Stepwise mutation of a minibinder against thymidylate kinase

The target is thymidylate kinase from Synechococcus sp.

Target sequence: MFITLEGGEGVGKTTQQALLAERLQREGYACVSTREPGGTALGEALRELLLHGDPLTPLAELLLYAADRAEHVNKVIAPALAVGQVVICDRFTDSTLAYQGYGRGLNLEQIRQLNHLATGGLQPQLTLWLDLAPEVGLARSRLGDKLEQEHLEFHRRVYRGFQALAAAEPQRIVRIDAGGSPLEVAARIWSVVKPRLLAAVPRP

Starting binder sequence: MRRRRRRFYETEEEAGEFAELLRELLEEAEEDGDEDLYEVAEAALEAVEEGDEDADEFLRALFRKFNIDPYEYMRRR

Predicted structure:
């Protein structure tokens, strides 16, 4: 089963991925936790360029995310799924639509075509959208408050992007209220994941 | 949840050792710019310091995700 975690900054995706992976292992499922950009040797180099390197033009940024995804699907995600592992990926194709599409204003149809090319048509069976107001998520971030406020409208567009994506595919993209304690959020996630696992993946 | 009986610690002294380990991880993550490690370690530290009954859930998740042997860390002291 291919599960992705999506959401803006500071929503707790890393924490929830770790808690979900721990829960899956306690329930007897073999799982792989991974992230984008990253997850492969190429992906970790691309992550450095994308997150910490010099500014990129929007098209170059988009193409590097796609290159990362193509390598990651080929070397990590698809092989894990083929041997019956549950894959939990922190960010995937919906992030590119939300950030590069809704956030930066790039053409959504072109992004969808690029995502299809990069993934070979592989889609998550379940996407957990961790819903937290951009203002609240940015306040949790360790970025400086001045910089966070200067970028707020970008993050509001990203948030509206995740809203639109969830409305368009409500069976695949499930909204998770990310308010409250991390364990409360983890319980909401498990209430969604457990029924999908029992329907899709034989319990070992 | 029978699996939760296998806790990392049972005493306040042991909890303090894990809290100190978590503070060291936070310092390392901040120096390295490792936002993922920082986020999870911070959540774990808060749970340990608050005496949360489910704090070992965070510790187990953290150590698994980042492939950390907490006892190897503690021996370096």

All structures and outcomes here are computed, with each comparison decided by a predicted interface rather than an assay.

Step 1 introduces R5Y and K65H, and the predicted binding is better than that of the starting design. In a binder loop, R5 has no lasting contact, whereas Y5 rests against target R26. In binder helix 3, K65 lies against target T14 and A18 and hydrogen-bonds to Q17, while H65 packs against Q17 and A18. Binder D36 also gains a salt bridge to target R47. Either new ring may supply useful packing, but their effects are not separated here. This variant becomes the parent, the design on which further mutations are made.

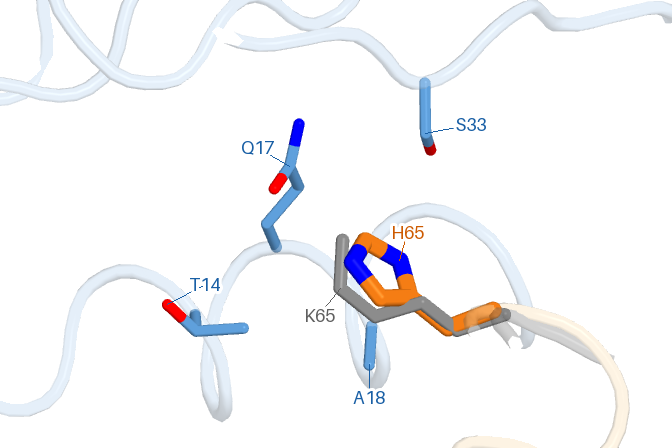
K65H, with the old side chain in gray, the new one in orange, and target T14, Q17, A18 and S33 in blue. Each close-up shows one of several predicted models, with close polar atoms joined by dashes; the text follows the consensus of the predictions, so the two can differ.

Step 2, Y5R with E42D, shows no real departure from the parent in predicted affinity. Restoring arginine removes the contact with target R26, and shortening E42 in binder helix 2 removes a marginal one with target R142. Neither contact appears to contribute much, and the parent is kept.

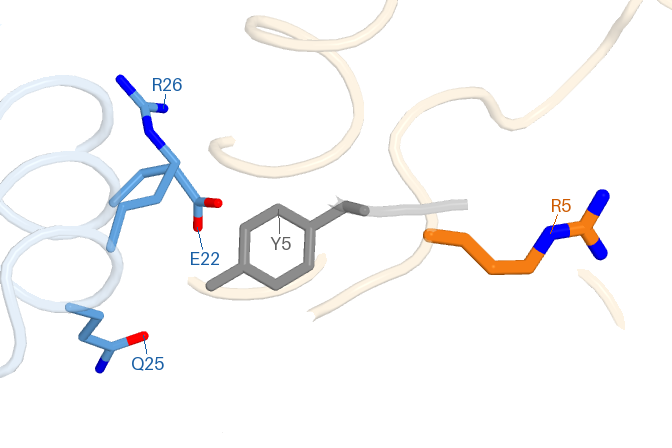
Y5R with target E22, Q25 and R26.

In step 3, E35D and H65A render the binder less sticky toward the target in the prediction. E35, in binder helix 2, hydrogen-bonds to target S141 and lies against L143, close to the acidic D145 and E148; D35 makes no persistent contact. Binder A65 loses target Q17 and only grazes A18, and the bridge from binder D36 to target R47 disappears. Both mutations shorten a contacting side chain, so either could be responsible. Neither is retained.

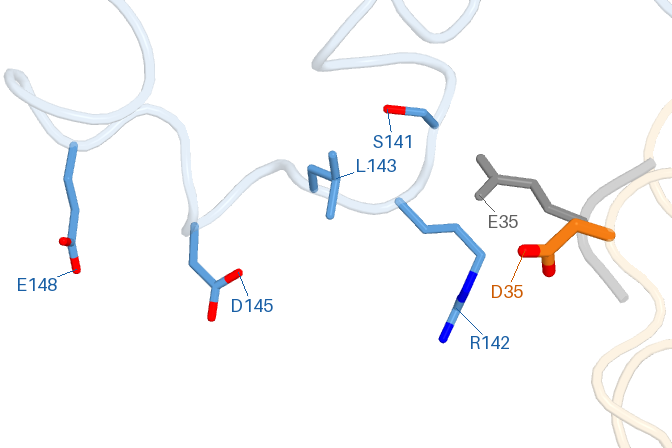
E35D with target S141, R142, L143, D145 and E148.

If the binder takes on E39Q, as in step 4, its engagement with the target is expected to be impaired. E39, in binder helix 2, sits against target G12 and hydrogen-bonds to the backbone of T14 and T15 and to the T15 side chain. Q39 merely brushes T15. Since glutamine is nearly the same size, the loss probably reflects the missing charge: a carboxylate is well suited to the backbone NH groups exposed at the start of a helix. E39 stays.

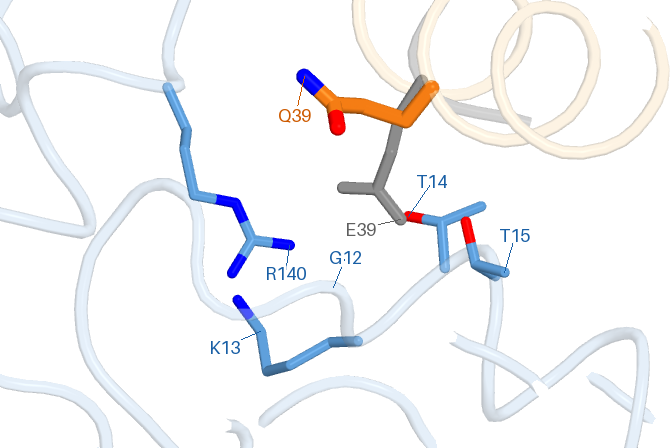
E39Q with target G12, K13, T14 and T15.

Step 5 combines A61D and F66Y in binder helix 3, and the modelled binding is far worse than the parent's. In the parent, A61 nestles against target A18 and L19, while F66 only skims target T14. The variant cannot be placed reliably on the target, so its contacts are unknown. Pushing a charge against a nonpolar patch is a plausible cause, although F66Y may contribute. Both are discarded.

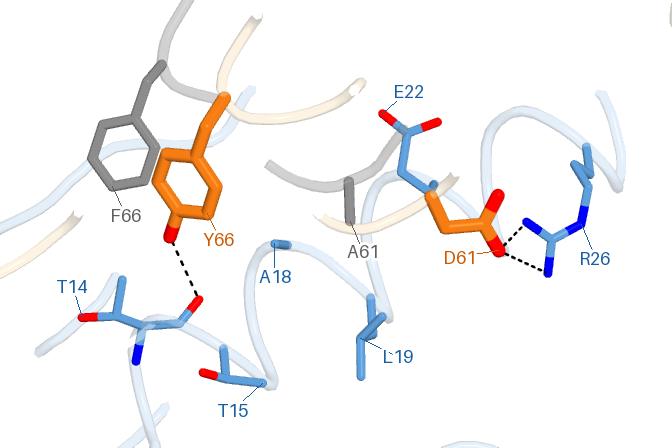
A61D and F66Y with target T14, A18, L19 and E22.

Step 6, D52V with E57V, gives an improvement over the parent in predicted affinity. In a binder loop, D52 has no stable partner, and V52 lightly touches target L183. In binder helix 3, E57 lies against target L19 and forms a salt bridge with R26, whereas V57 just reaches L19. Binder D54 loses its contact with target L183, and binder R64 its bridge to target E22. The contacts do not explain the gain, though removing two acids near a leucine-rich surface may lower the cost of shedding water. This variant is the new parent.

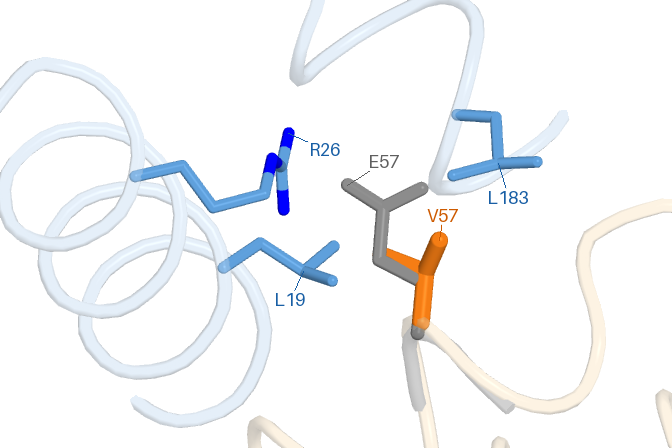
E57V with target L19, R26 and L183.

In step 7, Y5T and H65N are predicted to make the binder much less sticky. T5 loses the tyrosine's contact with target R26, and N65 keeps target A18 but gives up Q17. Binder R64 also stops packing against target Q25. Because losing Y5 is tolerated in step 2, H65N is the likelier cause, perhaps because a small amide covers less surface than the ring. The parent is unchanged.

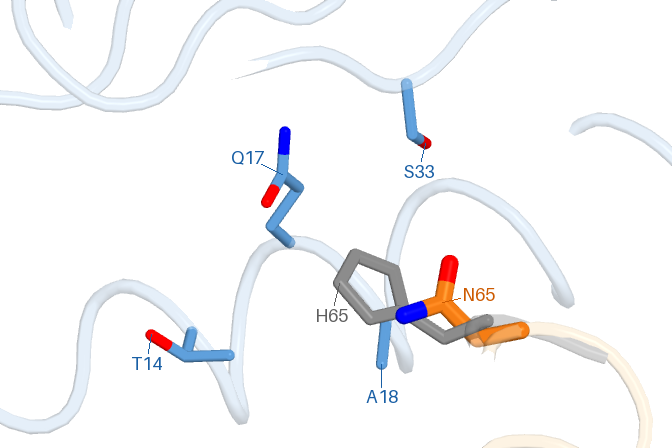
H65N with target T14, Q17, A18 and S33.

With F58Y and R64E in step 8, the binder's engagement is expected to be preserved. F58, in binder helix 3, contacts target L19, P182 and L183, and Y58 keeps the latter two. R64 hydrogen-bonds to and lies along target Q25, while E64 only grazes E22 and Q25. Binder D54 regains target L183. Both positions seem tolerant, unless opposing effects cancel, and neither mutation is carried forward.

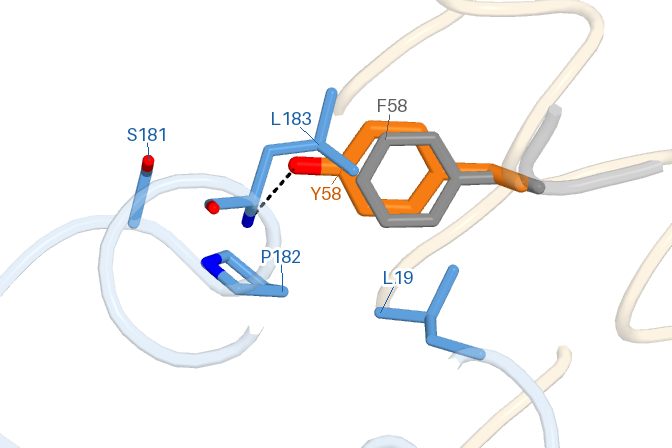
F58Y with target L19, S181, P182 and L183.

Step 9 makes E35D alone, and the computed binding is about equivalent to the parent's. Both acids rest against target L143, although D35 also sits near the like charges of target D145 and E148. This tolerance suggests that H65A accounts for the decline in step 3, with the caveat that the parent has since changed. E35 is kept.

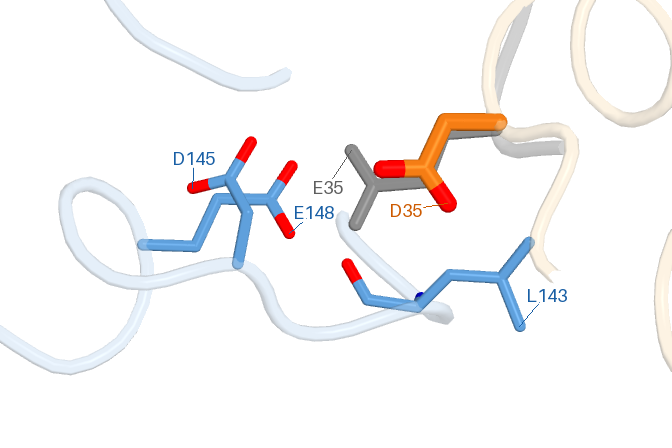
E35D with target L143, D145 and E148.

Step 10, E39N, brings a decline from the parent in predicted affinity. The hydrogen bonds to target T14 and T15 and the packing against G12 and T14 give way to a faint touch on T15. Binder D36 loses its bridge to target R47, and binder Y38 its contact with target R142. Like glutamine, the shorter asparagine is neutral and apparently cannot stand in for the carboxylate. The mutation is dropped.

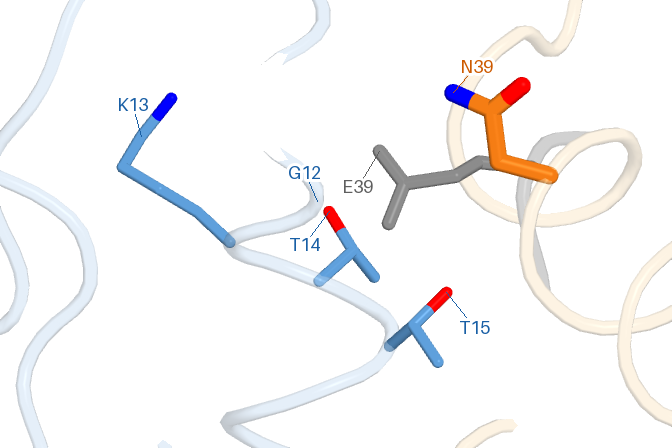
E39N with target G12, K13, T14 and T15.

In step 11, D36Q and H65V leave the modelled binder far less sticky toward the target. D36, in binder helix 2, packs against and hydrogen-bonds to target T14 and forms salt bridges with R35 and R47, despite the nearby target D90. No dependable pose emerges for the variant. Glutamine cannot form those bridges, and valine may not span target Q17 and A18 as histidine does, so both could contribute. The parent stands.

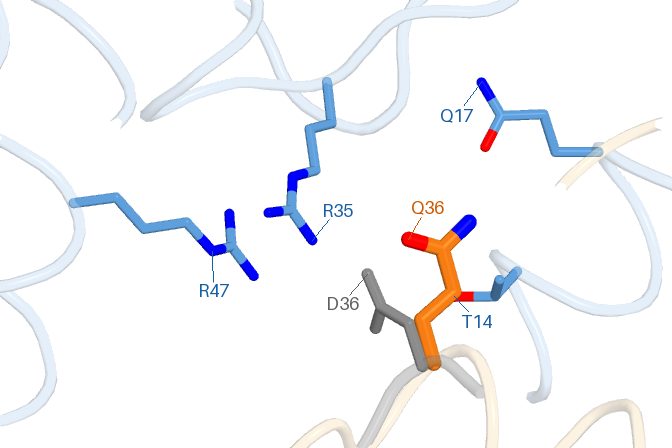
D36Q, laid onto the parent's pose, with target T14, Q17, R35 and R47.

If the binder takes on D36R and R60Y, as in step 12, its engagement is predicted to be severely impaired. Again, the variant's position on the target is uncertain. In the parent's arrangement, R36 would bring a positive charge toward target R35 and R47, and Y60 in helix 3 would forfeit the salt bridge from R60 to target E22. Poorer charge pairing is a reasonable inference, but it cannot be assigned to one site. Neither mutation is kept.

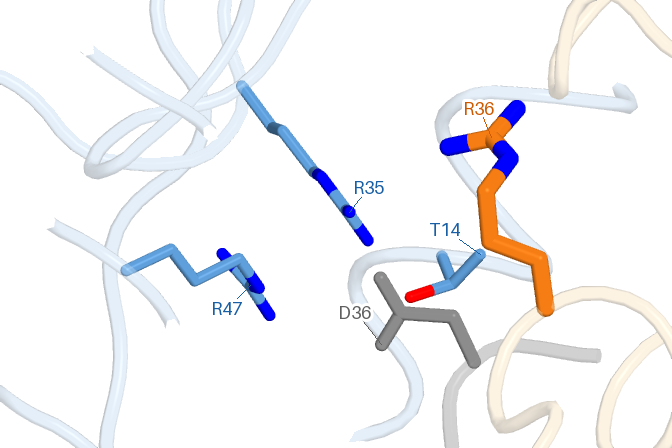
D36R, laid onto the parent's pose, with target T14, R35 and R47.

Step 13 makes Y5R alone, and predicted binding is on a par with the parent's. The contact with target R26 goes, while binder R64 recovers its salt bridge to target E22. The tyrosine thus seems dispensable, which points to position 65 as the more likely source of both the gain in step 1 and the loss in step 7. The parent retains Y5.

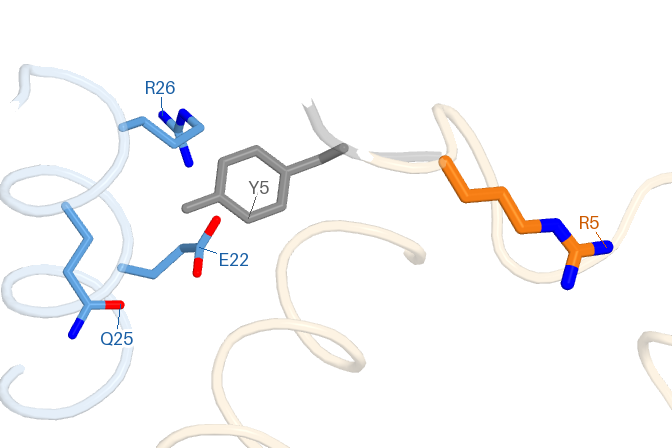
Y5R with target E22, Q25 and R26.

Step 14, A61H, produces a steep decline from the parent in computed affinity. The alanine methyl group fits against target A18 and L19, and with histidine in its place no reliable arrangement of the complex is found. The two helices probably approach too closely here to admit a larger or more polar side chain, a reading that also fits A61D in step 5. A61 stays.

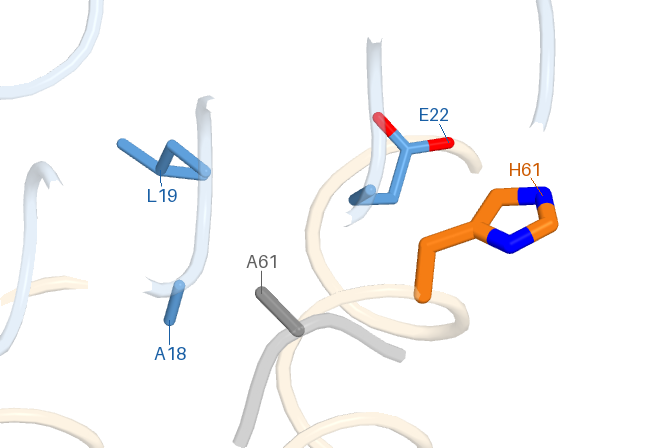
A61H with target A18, L19 and E22.

In step 15, E39H and H65T are expected to render the binder much less sticky. Of the glutamate's network with target G12, T14 and T15, H39 is left with only a backbone hydrogen bond to T15. T65 loses target Q17 and scarcely reaches A18, and binder D36 no longer bridges to target R47. Weakening both contacting helices at once may explain the size of the loss. The variant is set aside.

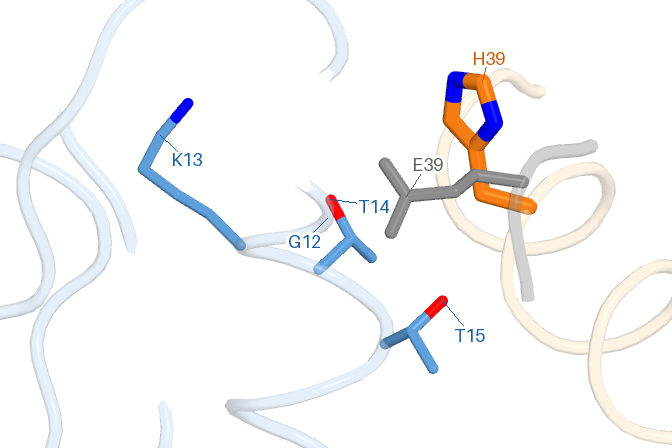
E39H with target G12, K13, T14 and T15.

With E39A and A61V in step 16, engagement is predicted to be greatly impaired. The variant has no trustworthy pose from which to read contacts. Alanine cannot make the glutamate's side-chain hydrogen bonds to target T14 and T15, and the branched valine may crowd target A18 and L19. Since replacing E39 is unfavorable by itself, this step does not establish whether V61 alone would be tolerated. The parent is kept.

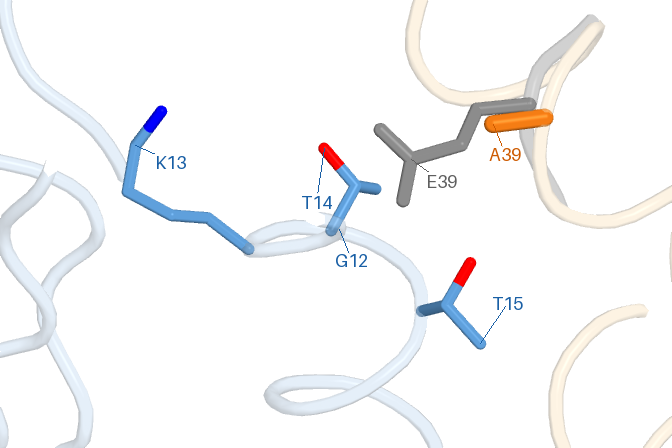
E39A, laid onto the parent's pose, with target G12, K13, T14 and T15.

Step 17 introduces F58L, and the predicted binding is better than the parent's. L58 keeps the contacts with target L19 and P182 and gives up L183, against which the neighboring binder V57 now packs. The smaller, still hydrophobic side chain may let helix 3 settle more comfortably onto this nonpolar patch. The mutation is retained.

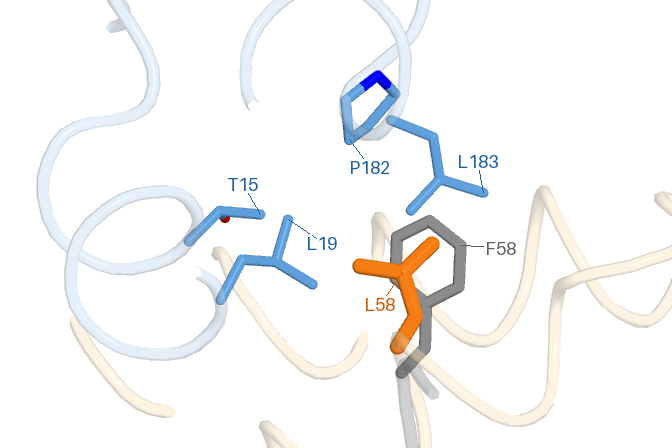
F58L with target T15, L19, P182 and L183.

The design from step 17 is the best overall. It carries R5Y, D52V, E57V, F58L and K65H, and its predicted binding is far better than that of the starting design, with a confidently modelled interface.

Final binder sequence: MRRRYRRFYETEEEAGEFAELLRELLEEAEEDGDEDLYEVAEAALEAVEEGVEDADVLLRALFRHFNIDPYEYMRRR

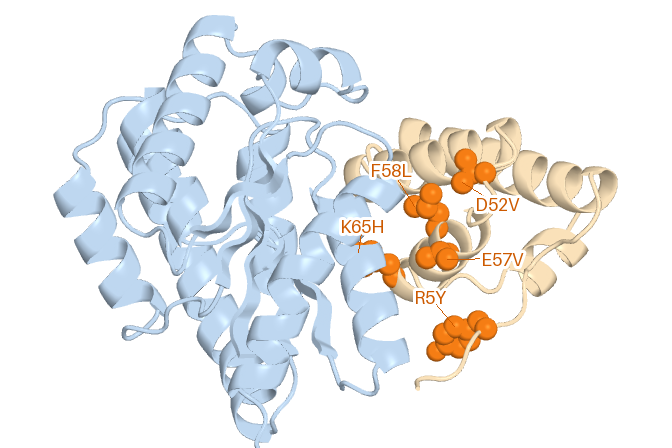
The final complex, with the target in pale blue, the binder in pale orange, and side chains that differ from the start as orange spheres.

The predictions favor a binder with acidic anchors on helix 2. The clearest is E39, whose carboxylate meets the start of the target helix at T14 and T15; even the closely related amides fall short. D36, paired with target R35 and R47, also appears to need its negative charge, although it is replaced only alongside other mutations.

On binder helix 3, the predictions favor compact, mostly nonpolar packing: alanine at 61 against target A18 and L19, leucine rather than an aromatic ring at 58 against target L19 and P182, and histidine at 65 across target Q17 and A18, the last inferred from paired mutations. Valines at binder positions 52 and 57, near target L183, are jointly preferred to acids. Binder positions 5, 35, 42 and 64 tolerate at least some change, while the value of the bridge from binder R60 to target E22 remains unresolved. The changes to avoid are removing or reversing the charge at 36 or 39, adding bulk or charge at 61, and replacing H65 with a smaller side chain.